# Substitutions in a nanobody against an XRE family regulator

Our starting design was a 114-residue nanobody, and the model could not say with confidence how it sat on its target, an XRE family transcriptional regulator from Bacteroidales.

The target: MTINERFGKIIRILYGGNKSAFASAIGVTPSVVDNITGKRQGNPSFEVIEKVSALAEVNIEWLITGKGEAFDFRSEEERRAQDIRRTSEVEIKLIEMLSTKDDTIRQQAEDIGRLKERINQLERRLEKTAGGANIEHTANAG

The starting nanobody: QVQLQESGGGLVQAGGSLRLSCAASGSDFSVSLMGWYRQAPGKQREFVAISGIGGSLYAGSVKGRFTISRDNAKNTVYLQMNSLEPEDTAVYYCNVRLGRTRYWGQGTQVTVSA

Folding the sequences together gives this model.
């Protein structure tokens, strides 16, 4: 079972297949959920996985690894005590993966910024050459 | 403000039945998760049942004996408890998840005598 299929199971069982209700419950847009569970089968981001962890009803270890029960209805006190005691390799790996993804996103944002600046420079040069392509309607008296 | 009001608890003999109700107010609950937890003396609060939008899930210890249902027009979740056993004695708490927020009722006592 893939992580995408595990997302689908949460939605089917807890939310009756209603992707918008699930998206609202974790604080993302429905398109983010559809990208993961729909035709594209996109990889969920670490941000999305972190937001799912706020649903106490979902066993986050199962979501990430596929092991164990899908749902976890233990009391808040019992869960908190077990989570504190557990310095799991999964938790450490999630933190490392988030750091790696953040570095990649930052580099991509810098590259996009450079490309946008180049586009702006080229657009300003084209505006000067074309004599103001954004001409007001007063020029169409001909 | 979200408020939850449980009712329907009481004393019942083993083998008997009770129906719990939890009325939610102060918001639109049509897309909420509504459910029941219980806490016996000296024990941790444990899951009983949850009603999602399209289906229901039960703890193994109550499956086949308890039925959760909801009336979205009244924003009310029900727990029909049949074939009650002394082990079902607990305070039963209504729980509602609406978006990212989880709300708890104050609880209603269910006591099952032998």
């Amino acid at each position: 079972m893939t992580i995408n299929e595990r997302f689908g199971k949460i939605i089917r069982i807890l939310y009756g297949g209603n992707k918008s209700a699930f998206a609202s419950a974790i604080g993302v847009t429905p398109s983010v959920v559809d990208n993961i569970t729909g035709k594209r089968q996109g990889n969920p981001s670490f941000e999305v996985i972190e937001k799912v962890s706020a649903l106490a009803e979902v066993n986050i270890e199962w979501l990430i690894t596929g092991k164990g029960e899908a749902f976890d209805f233990r009391s808040e006190e019992e869960r908190r005590a077990q989570d504190i005691r557990r310095t799991s390799e999964v938790e450490i790996k999630l933190i490392e993966m988030l750091s790696t993804k953040d570095d990649t996103i930052r580099q991509q944002a810098e590259d996009i910024g450079r490309l946008k600046e180049r586009i702006n420079q080229l657009e300003r040069r084209l505006e000067k050459t074309a004599g103001g392509a954004n001409i007001e309607h007063t020029a169409n008296a001909g | 403000q979200v408020q939850l009001q449980e009712s329907g608890g009481g004393l019942v003999q083993a083998g008997g039945s009770l129906r719990l109700s939890c009325a939610a107010s102060g918001s639109d609950f049509s897309v909420s998760l509504m459910g029941w937890y219980r806490q016996a003396p000296g024990k941790q609060r444990e899951f009983v049942a949850i009603s999602g939008i399209g289906g229901s899930l039960y703890a193994g210890s109550v499956k086949g004996r308890f039925t959760i249902s909801r009336d979205n027009a009244k924003n009310t979740v029900y727990l029909q408890m049949n074939s009650l056993e002394p082990e079902d004695t607990a305070v039963y708490y209504c729980n509602v998840r609406l978006g990212r927020t989880r709300y708890w009722g104050q609880g209603t006592q269910v006591t099952v005598s032998a």

Every structure and every change in binding described here was predicted, and none was measured. A script made each trial's substitutions in the incumbent, the best design up to then. Residues are numbered sequentially along each chain, not by an antibody scheme.

## Trial 1: p.Ile53Thr and p.Arg102Tyr

We begin with two of the nanobody's binding loops. Ile53 in CDR2 became threonine and Arg102 in CDR3 became tyrosine; neither had known contacts. The pair ranked worse. Placement remained uncertain, so neither substitution could be singled out.

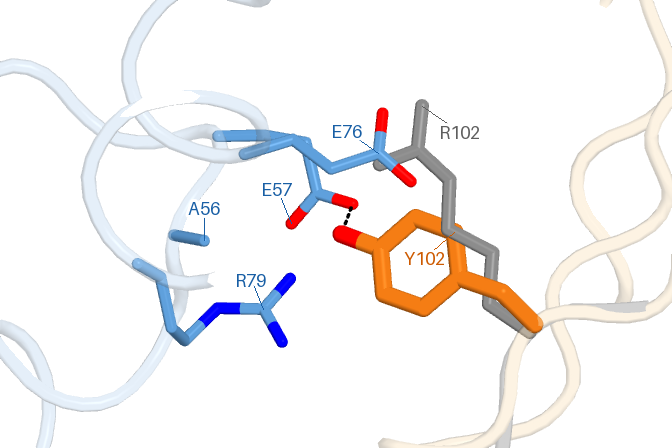
Here p.Arg102Tyr (old side chain gray, new orange) appears with target Ala56, Glu57, Glu76 and Arg79 (blue), the old binder overlaid on the new pose. Only one of the repeated predictions is pictured each time, with dashes for its possible hydrogen bonds; only those that persist from model to model count as bonds in the text.

## Trial 2: p.Arg102Leu

The same arginine, still without an identifiable partner, was changed alone to leucine. Predicted affinity fell. There was again no reliable structure to explain why.

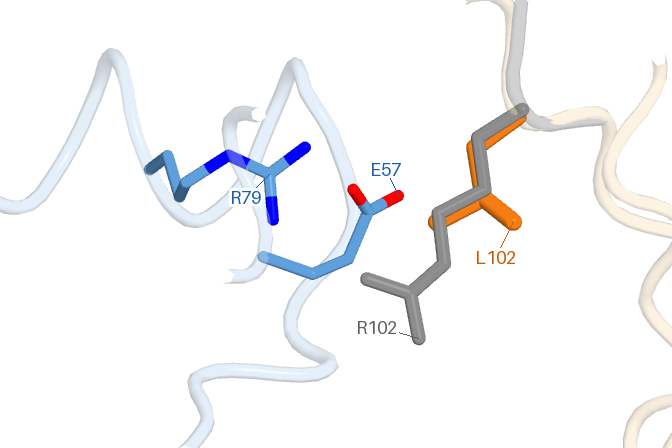
The p.Arg102Leu site with target Glu57 and Arg79, the old binder overlaid on the new pose.

## Trial 3: p.Arg97Asp

Next, aspartate reversed the charge of CDR3's Arg97, whose contacts were also unknown. This was predicted to strengthen binding, and the variant became the incumbent. A credible pose emerged, with Asp97 hydrogen-bonded to the backbone of Ala56 in a target loop. Gaining an acceptor may have helped, as may losing the long cationic side chain.

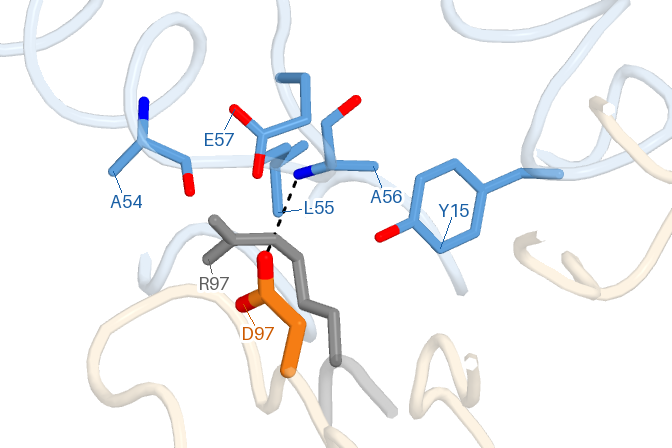
The p.Arg97Asp site with target Tyr15 and Ala54 through Glu57.

## Trial 4: p.Leu98Phe

Leu98 in CDR3, which only grazed the target's Ala25, became phenylalanine. Predicted affinity held level, and the incumbent stayed. The ring merely brushed Ala25 too, so its bulk apparently found little use.

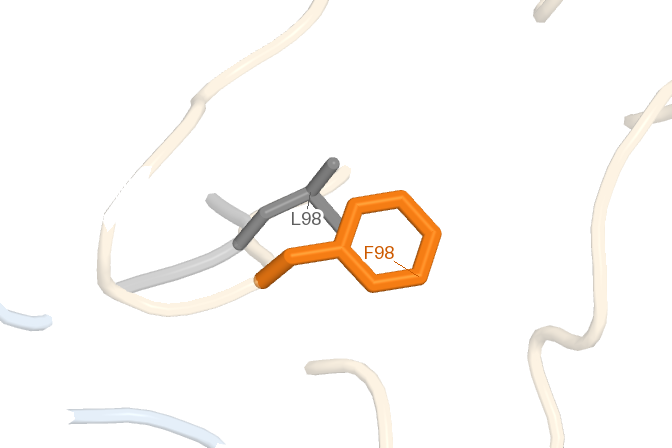
The p.Leu98Phe site, with no target residue near enough to draw.

## Trial 5: p.Leu98Met

Flexible methionine then replaced that leucine at the fringe of target Ala25. The variant ranked about the same and was not kept. Met98 was equally peripheral, and a new contact between binder Leu57 and target Ile13 brought no evident benefit.

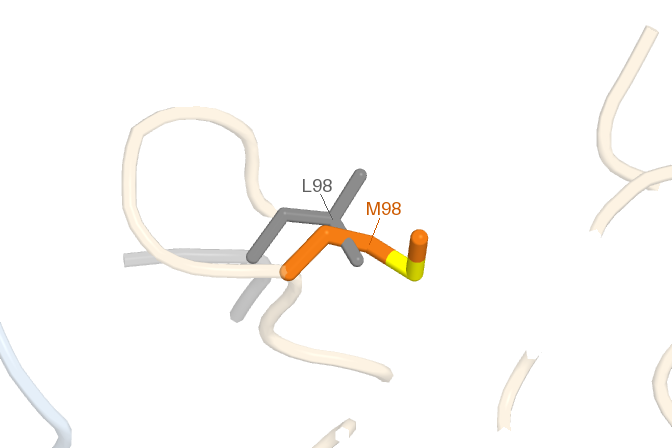
The p.Leu98Met site, with no target residue in drawing range.

## Trial 6: p.Gly52Val

In CDR2, Gly52 scarcely reached Leu14 on a target helix. With valine there, predicted affinity rose, giving a new incumbent. Val52 nestled against Leu14, plausibly burying nonpolar surface that glycine could not cover.

The pose also shifted. The binder's Leu33 and Ile50 met target Glu57, while its Tyr37 exchanged a hydrogen bond to that glutamate for one to the backbone of target Phe73.

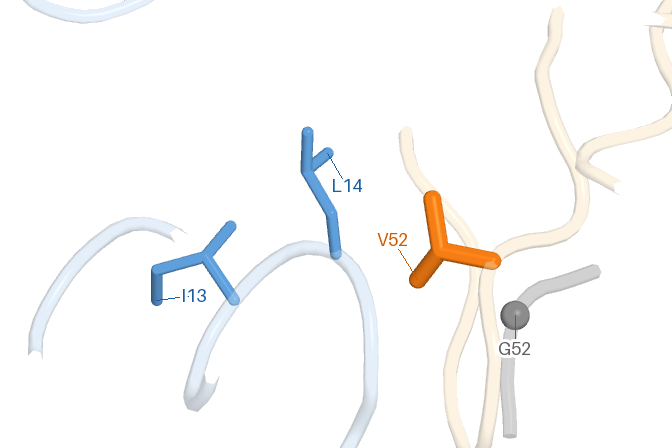
The p.Gly52Val site with target Ile13 and Leu14.

## Trial 7: p.Leu33Pro

Leu33 in CDR1 lay against the target's Tyr15 and Glu57. Proline in its place was predicted to weaken binding. It retained only Glu57, and the backbone hydrogen bond from binder Ile53 to target Gly16 vanished. Proline's shorter reach and constrained backbone could both have contributed.

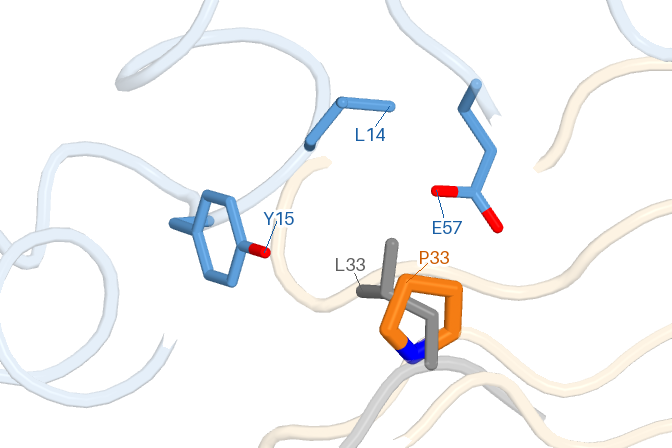
The p.Leu33Pro site with target Leu14, Tyr15 and Glu57.

## Trial 8: p.Val52Leu and p.Arg102Met

Val52, resting on target Leu14, grew to leucine. Meanwhile Arg102, which leaned on target Ala56 near the like-charged Arg79, became methionine. By the model, this variant was far less likely to bind. It had no dependable pose, and either substitution could have been responsible.

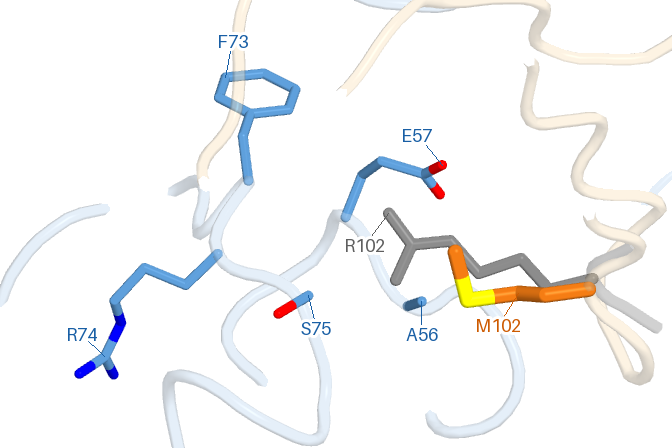
The p.Arg102Met site with target Ala56, Glu57 and Phe73 through Ser75, the variant overlaid on the earlier pose.

## Trial 9: p.Arg100Gly

CDR3's Arg100 lightly touched the target's Ala25, Ile26 and Ala54. Changing it to glycine made the design rank worse. Gly100 skimmed target Ala54 and Leu55. With so little contact to lose, added loop flexibility was a possible cause.

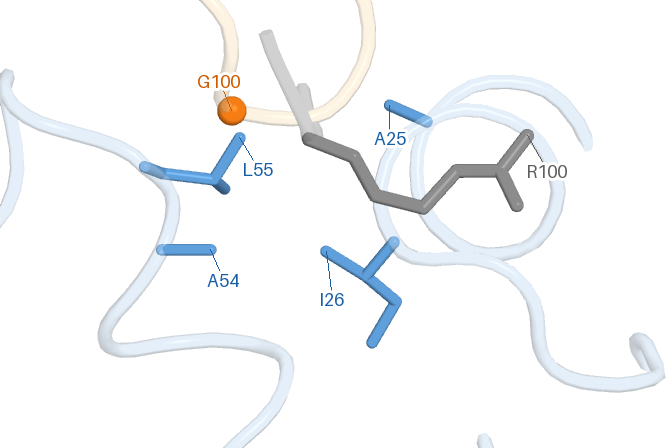
The p.Arg100Gly site with target Ala25, Ile26, Ala54 and Leu55.

## Trial 10: p.Arg102Phe

Phenylalanine replaced the binder's Arg102, beside target Ala56 and Arg79. Predicted affinity fell sharply, and the model could no longer place the nanobody reliably. Arginine's charge or polarity seemed to matter despite its positive neighbour, which would also fit the leucine result.

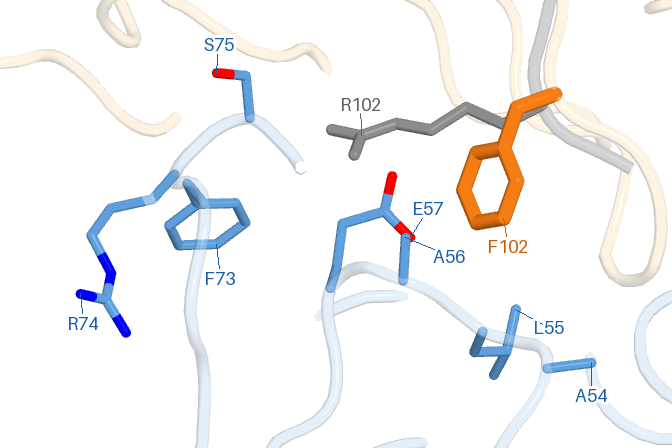
The p.Arg102Phe site with target Ala54 through Glu57 and Phe73 through Ser75, the variant overlaid on the earlier pose.

## Trial 11: p.Arg100Ala

Arg100, with its glancing contacts to target Ala25, Ile26 and Ala54, was now trimmed to alanine. Predicted binding was essentially unchanged, and the incumbent stood. Ala100 still brushed both alanines. The long side chain thus looked dispensable, supporting the idea that glycine had loosened the backbone.

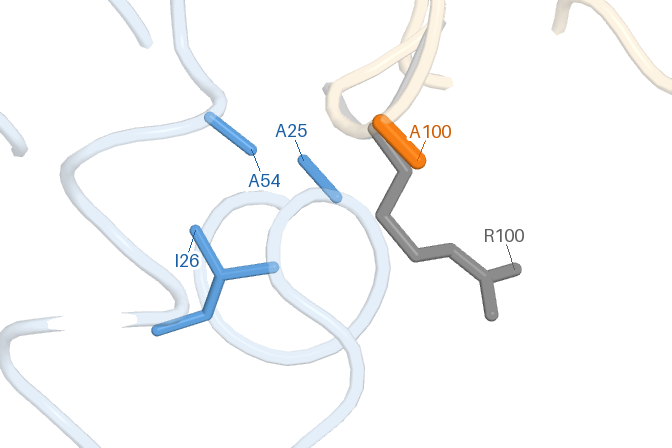
The p.Arg100Ala site with target Ala25, Ile26 and Ala54.

## Trial 12: p.Gly99Thr and p.Arg100Asn

In CDR3, Gly99 skirted target Ala25, Ala54 and Leu55, and Arg100 skirted Ala25, Ile26 and Ala54. They became threonine and asparagine. The result ranked far worse and lacked a trustworthy pose. Branched threonine might have strained the loop, but neither substitution was tested alone.

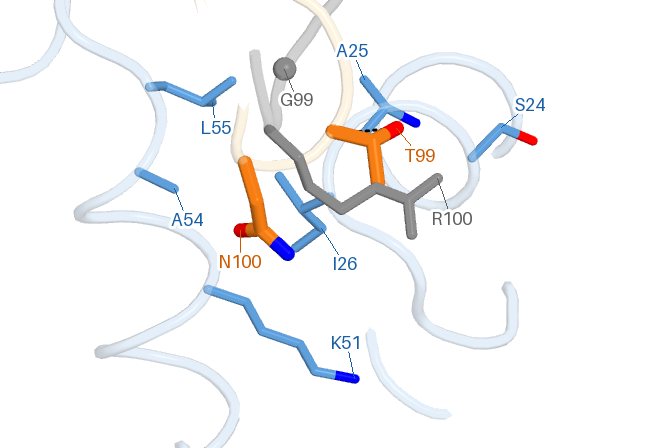
The p.Gly99Thr and p.Arg100Asn sites with target Ser24 through Ile26, Lys51, Ala54 and Leu55.

## Trial 13: p.Ile50Pro and p.Asn95Val

Proline replaced CDR2's Ile50, which pressed on target Glu57 and Phe73, and valine replaced CDR3's Asn95, which just reached that glutamate. Together they were predicted to weaken binding greatly. Placement became uncertain. Proline may have disrupted the local backbone, though valine's share was unknown.

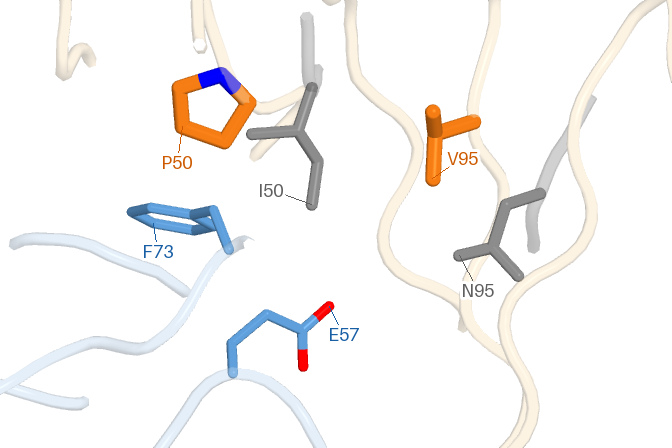
The p.Ile50Pro and p.Asn95Val sites with target Glu57 and Phe73.

## Trial 14: p.Leu57Phe

The binder's Leu57, in CDR2, sat against Phe73 in a target loop. It became phenylalanine. Predicted affinity rose substantially, and this design took over as incumbent.

The larger ring reached target Ile13 as well as Phe73, probably filling the hydrophobic patch more completely. The gain came despite some losses, including binder Leu33's contact with target Tyr15 and binder Ile53's hydrogen bond to target Gly16.

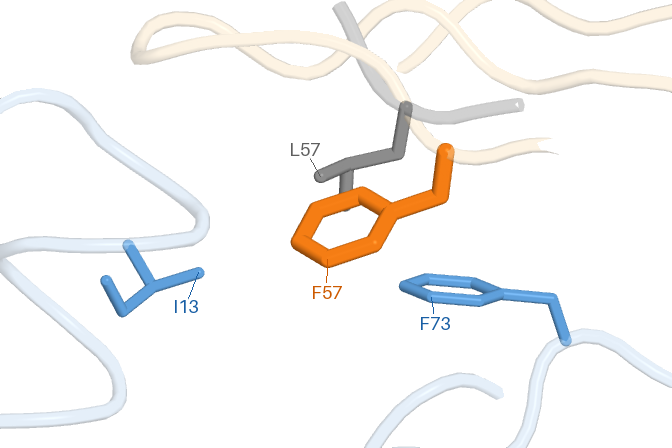
The p.Leu57Phe site with target Ile13 and Phe73.

## Trial 15: p.Leu98Gly

Leu98, still hardly touching target Ala25, was reduced to glycine. The design ranked far worse. Gly98 made no persistent contact, and contacts rearranged elsewhere, with binder Val31 leaving target Ala21 and binder Arg102 leaving target Ala56. Since phenylalanine and methionine had been tolerated, a sizeable side chain here probably supported CDR3's shape.

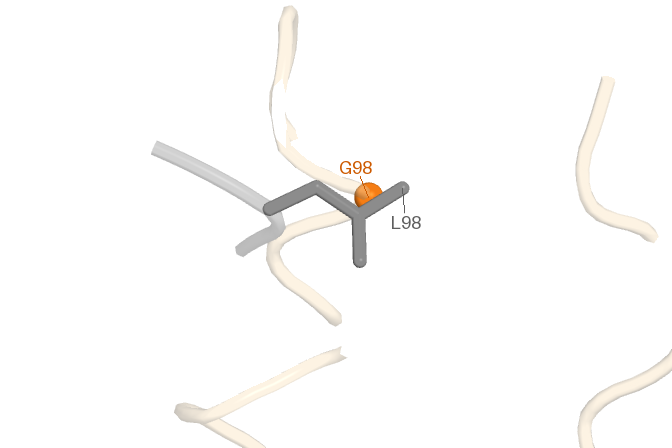
The p.Leu98Gly site, the old binder overlaid on the new pose, with no target residue near enough to draw.

## Trial 16: p.Asp97Tyr

By now the binder's Asp97 lay near the target's Glu57, one negative charge beside another. Tyrosine replaced it. The model judged binding far less likely.

Tyr97 lay against Glu57 and hydrogen-bonded to it, but the pose moved, separating binder Val52 from target Leu14 and binder Val31 from target Ala21. Accommodating the ring in this loop apparently cost more than its new bond returned.

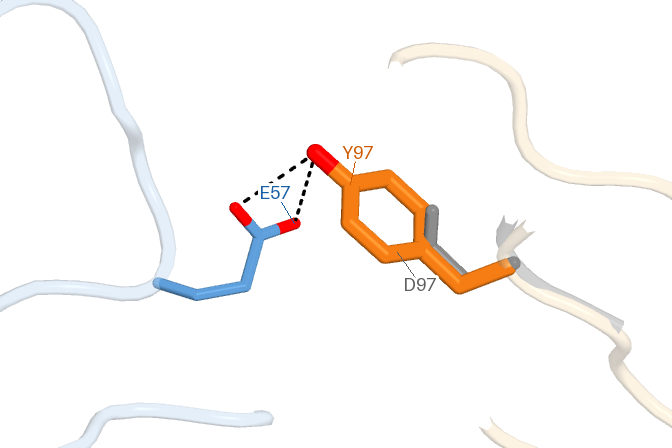
The p.Asp97Tyr site with target Glu57, the old binder overlaid on the new pose.

## Trial 17: p.Asp97Tyr and p.Gly99Asn

Asp97, near target Glu57, again became tyrosine, while Gly99, at the edge of target Ala25, Ala54 and Leu55, became asparagine. This combination was predicted to strengthen binding and became the incumbent.

Tyr97 now lay across the target's Ala25, Ala54 and Leu55 and hydrogen-bonded to Ala25's backbone. Asn99 hydrogen-bonded to target Ser24, and binder Arg102 formed a salt bridge with target Glu57. Compare the previous trial: asparagine was the only difference, perhaps anchoring the loop so that the ring could settle. Its value without tyrosine went untested.

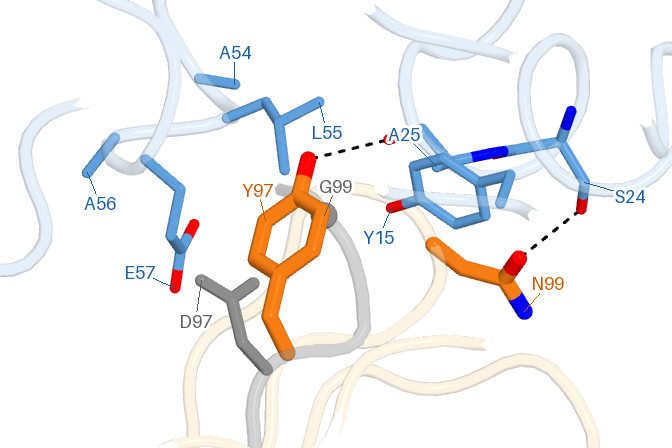
The p.Asp97Tyr and p.Gly99Asn sites with target Tyr15, Ser24, Ala25 and Ala54 through Glu57.

## Trial 18: p.Tyr97Glu

Tyr97, bonded to target Ala25 and covering Ala54 and Leu55, was exchanged for glutamate. Predicted affinity fell steeply. Glu97 hydrogen-bonded to target Ala56's backbone but brought negative charge near target Glu57, and binder Arg100 lost its backbone bond to target Ala25. Because aspartate had once been acceptable, losing the ring's fit probably mattered alongside repulsion.

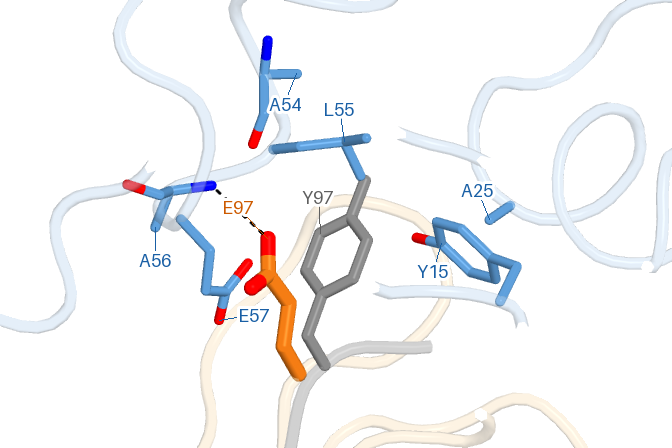
The p.Tyr97Glu site with target Tyr15, Ala25 and Ala54 through Glu57.

## The design after these trials

The best design came from trial 17, carrying p.Gly52Val, p.Leu57Phe, p.Arg97Tyr (by way of aspartate) and p.Gly99Asn. It ranked far better than the start and had a confidently modelled interface.

Its sequence: QVQLQESGGGLVQAGGSLRLSCAASGSDFSVSLMGWYRQAPGKQREFVAISVIGGSFYAGSVKGRFTISRDNAKNTVYLQMNSLEPEDTAVYYCNVYLNRTRYWGQGTQVTVSA

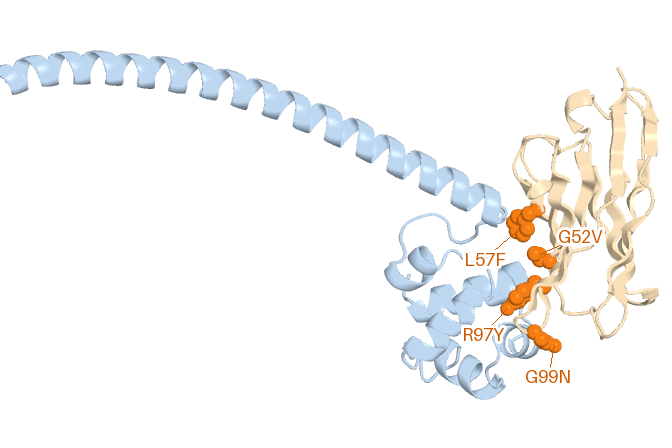
The whole final complex, target pale blue and binder pale orange, with side chains differing from the start as orange spheres.

So what did this target want? The predictions favored hydrophobic CDR2 side chains, with Val52 on target Leu14 and aromatic Phe57 spanning target Ile13 and Phe73. In CDR3, they favored Tyr97 over the target's nonpolar Ala25, Ala54 and Leu55, provided it came with Asn99, which bonded to target Ser24. They also favored keeping the binder's Arg102, finally paired with target Glu57.

Binder Leu33 and Ile50 added packing, and Ile53 and Arg100 supplied backbone hydrogen bonds. The framework's Tyr37 and Gln44 through Phe47 engaged the target between Phe73 and Glu78, although no trial varied them.

The predictions argued against glycine at binder positions 98 and 100, proline at 33 and possibly 50, hydrophobic replacements at 102, and glutamate in place of Tyr97. Even residues with almost no target contact seemed to need a side chain, probably to hold their loop in shape.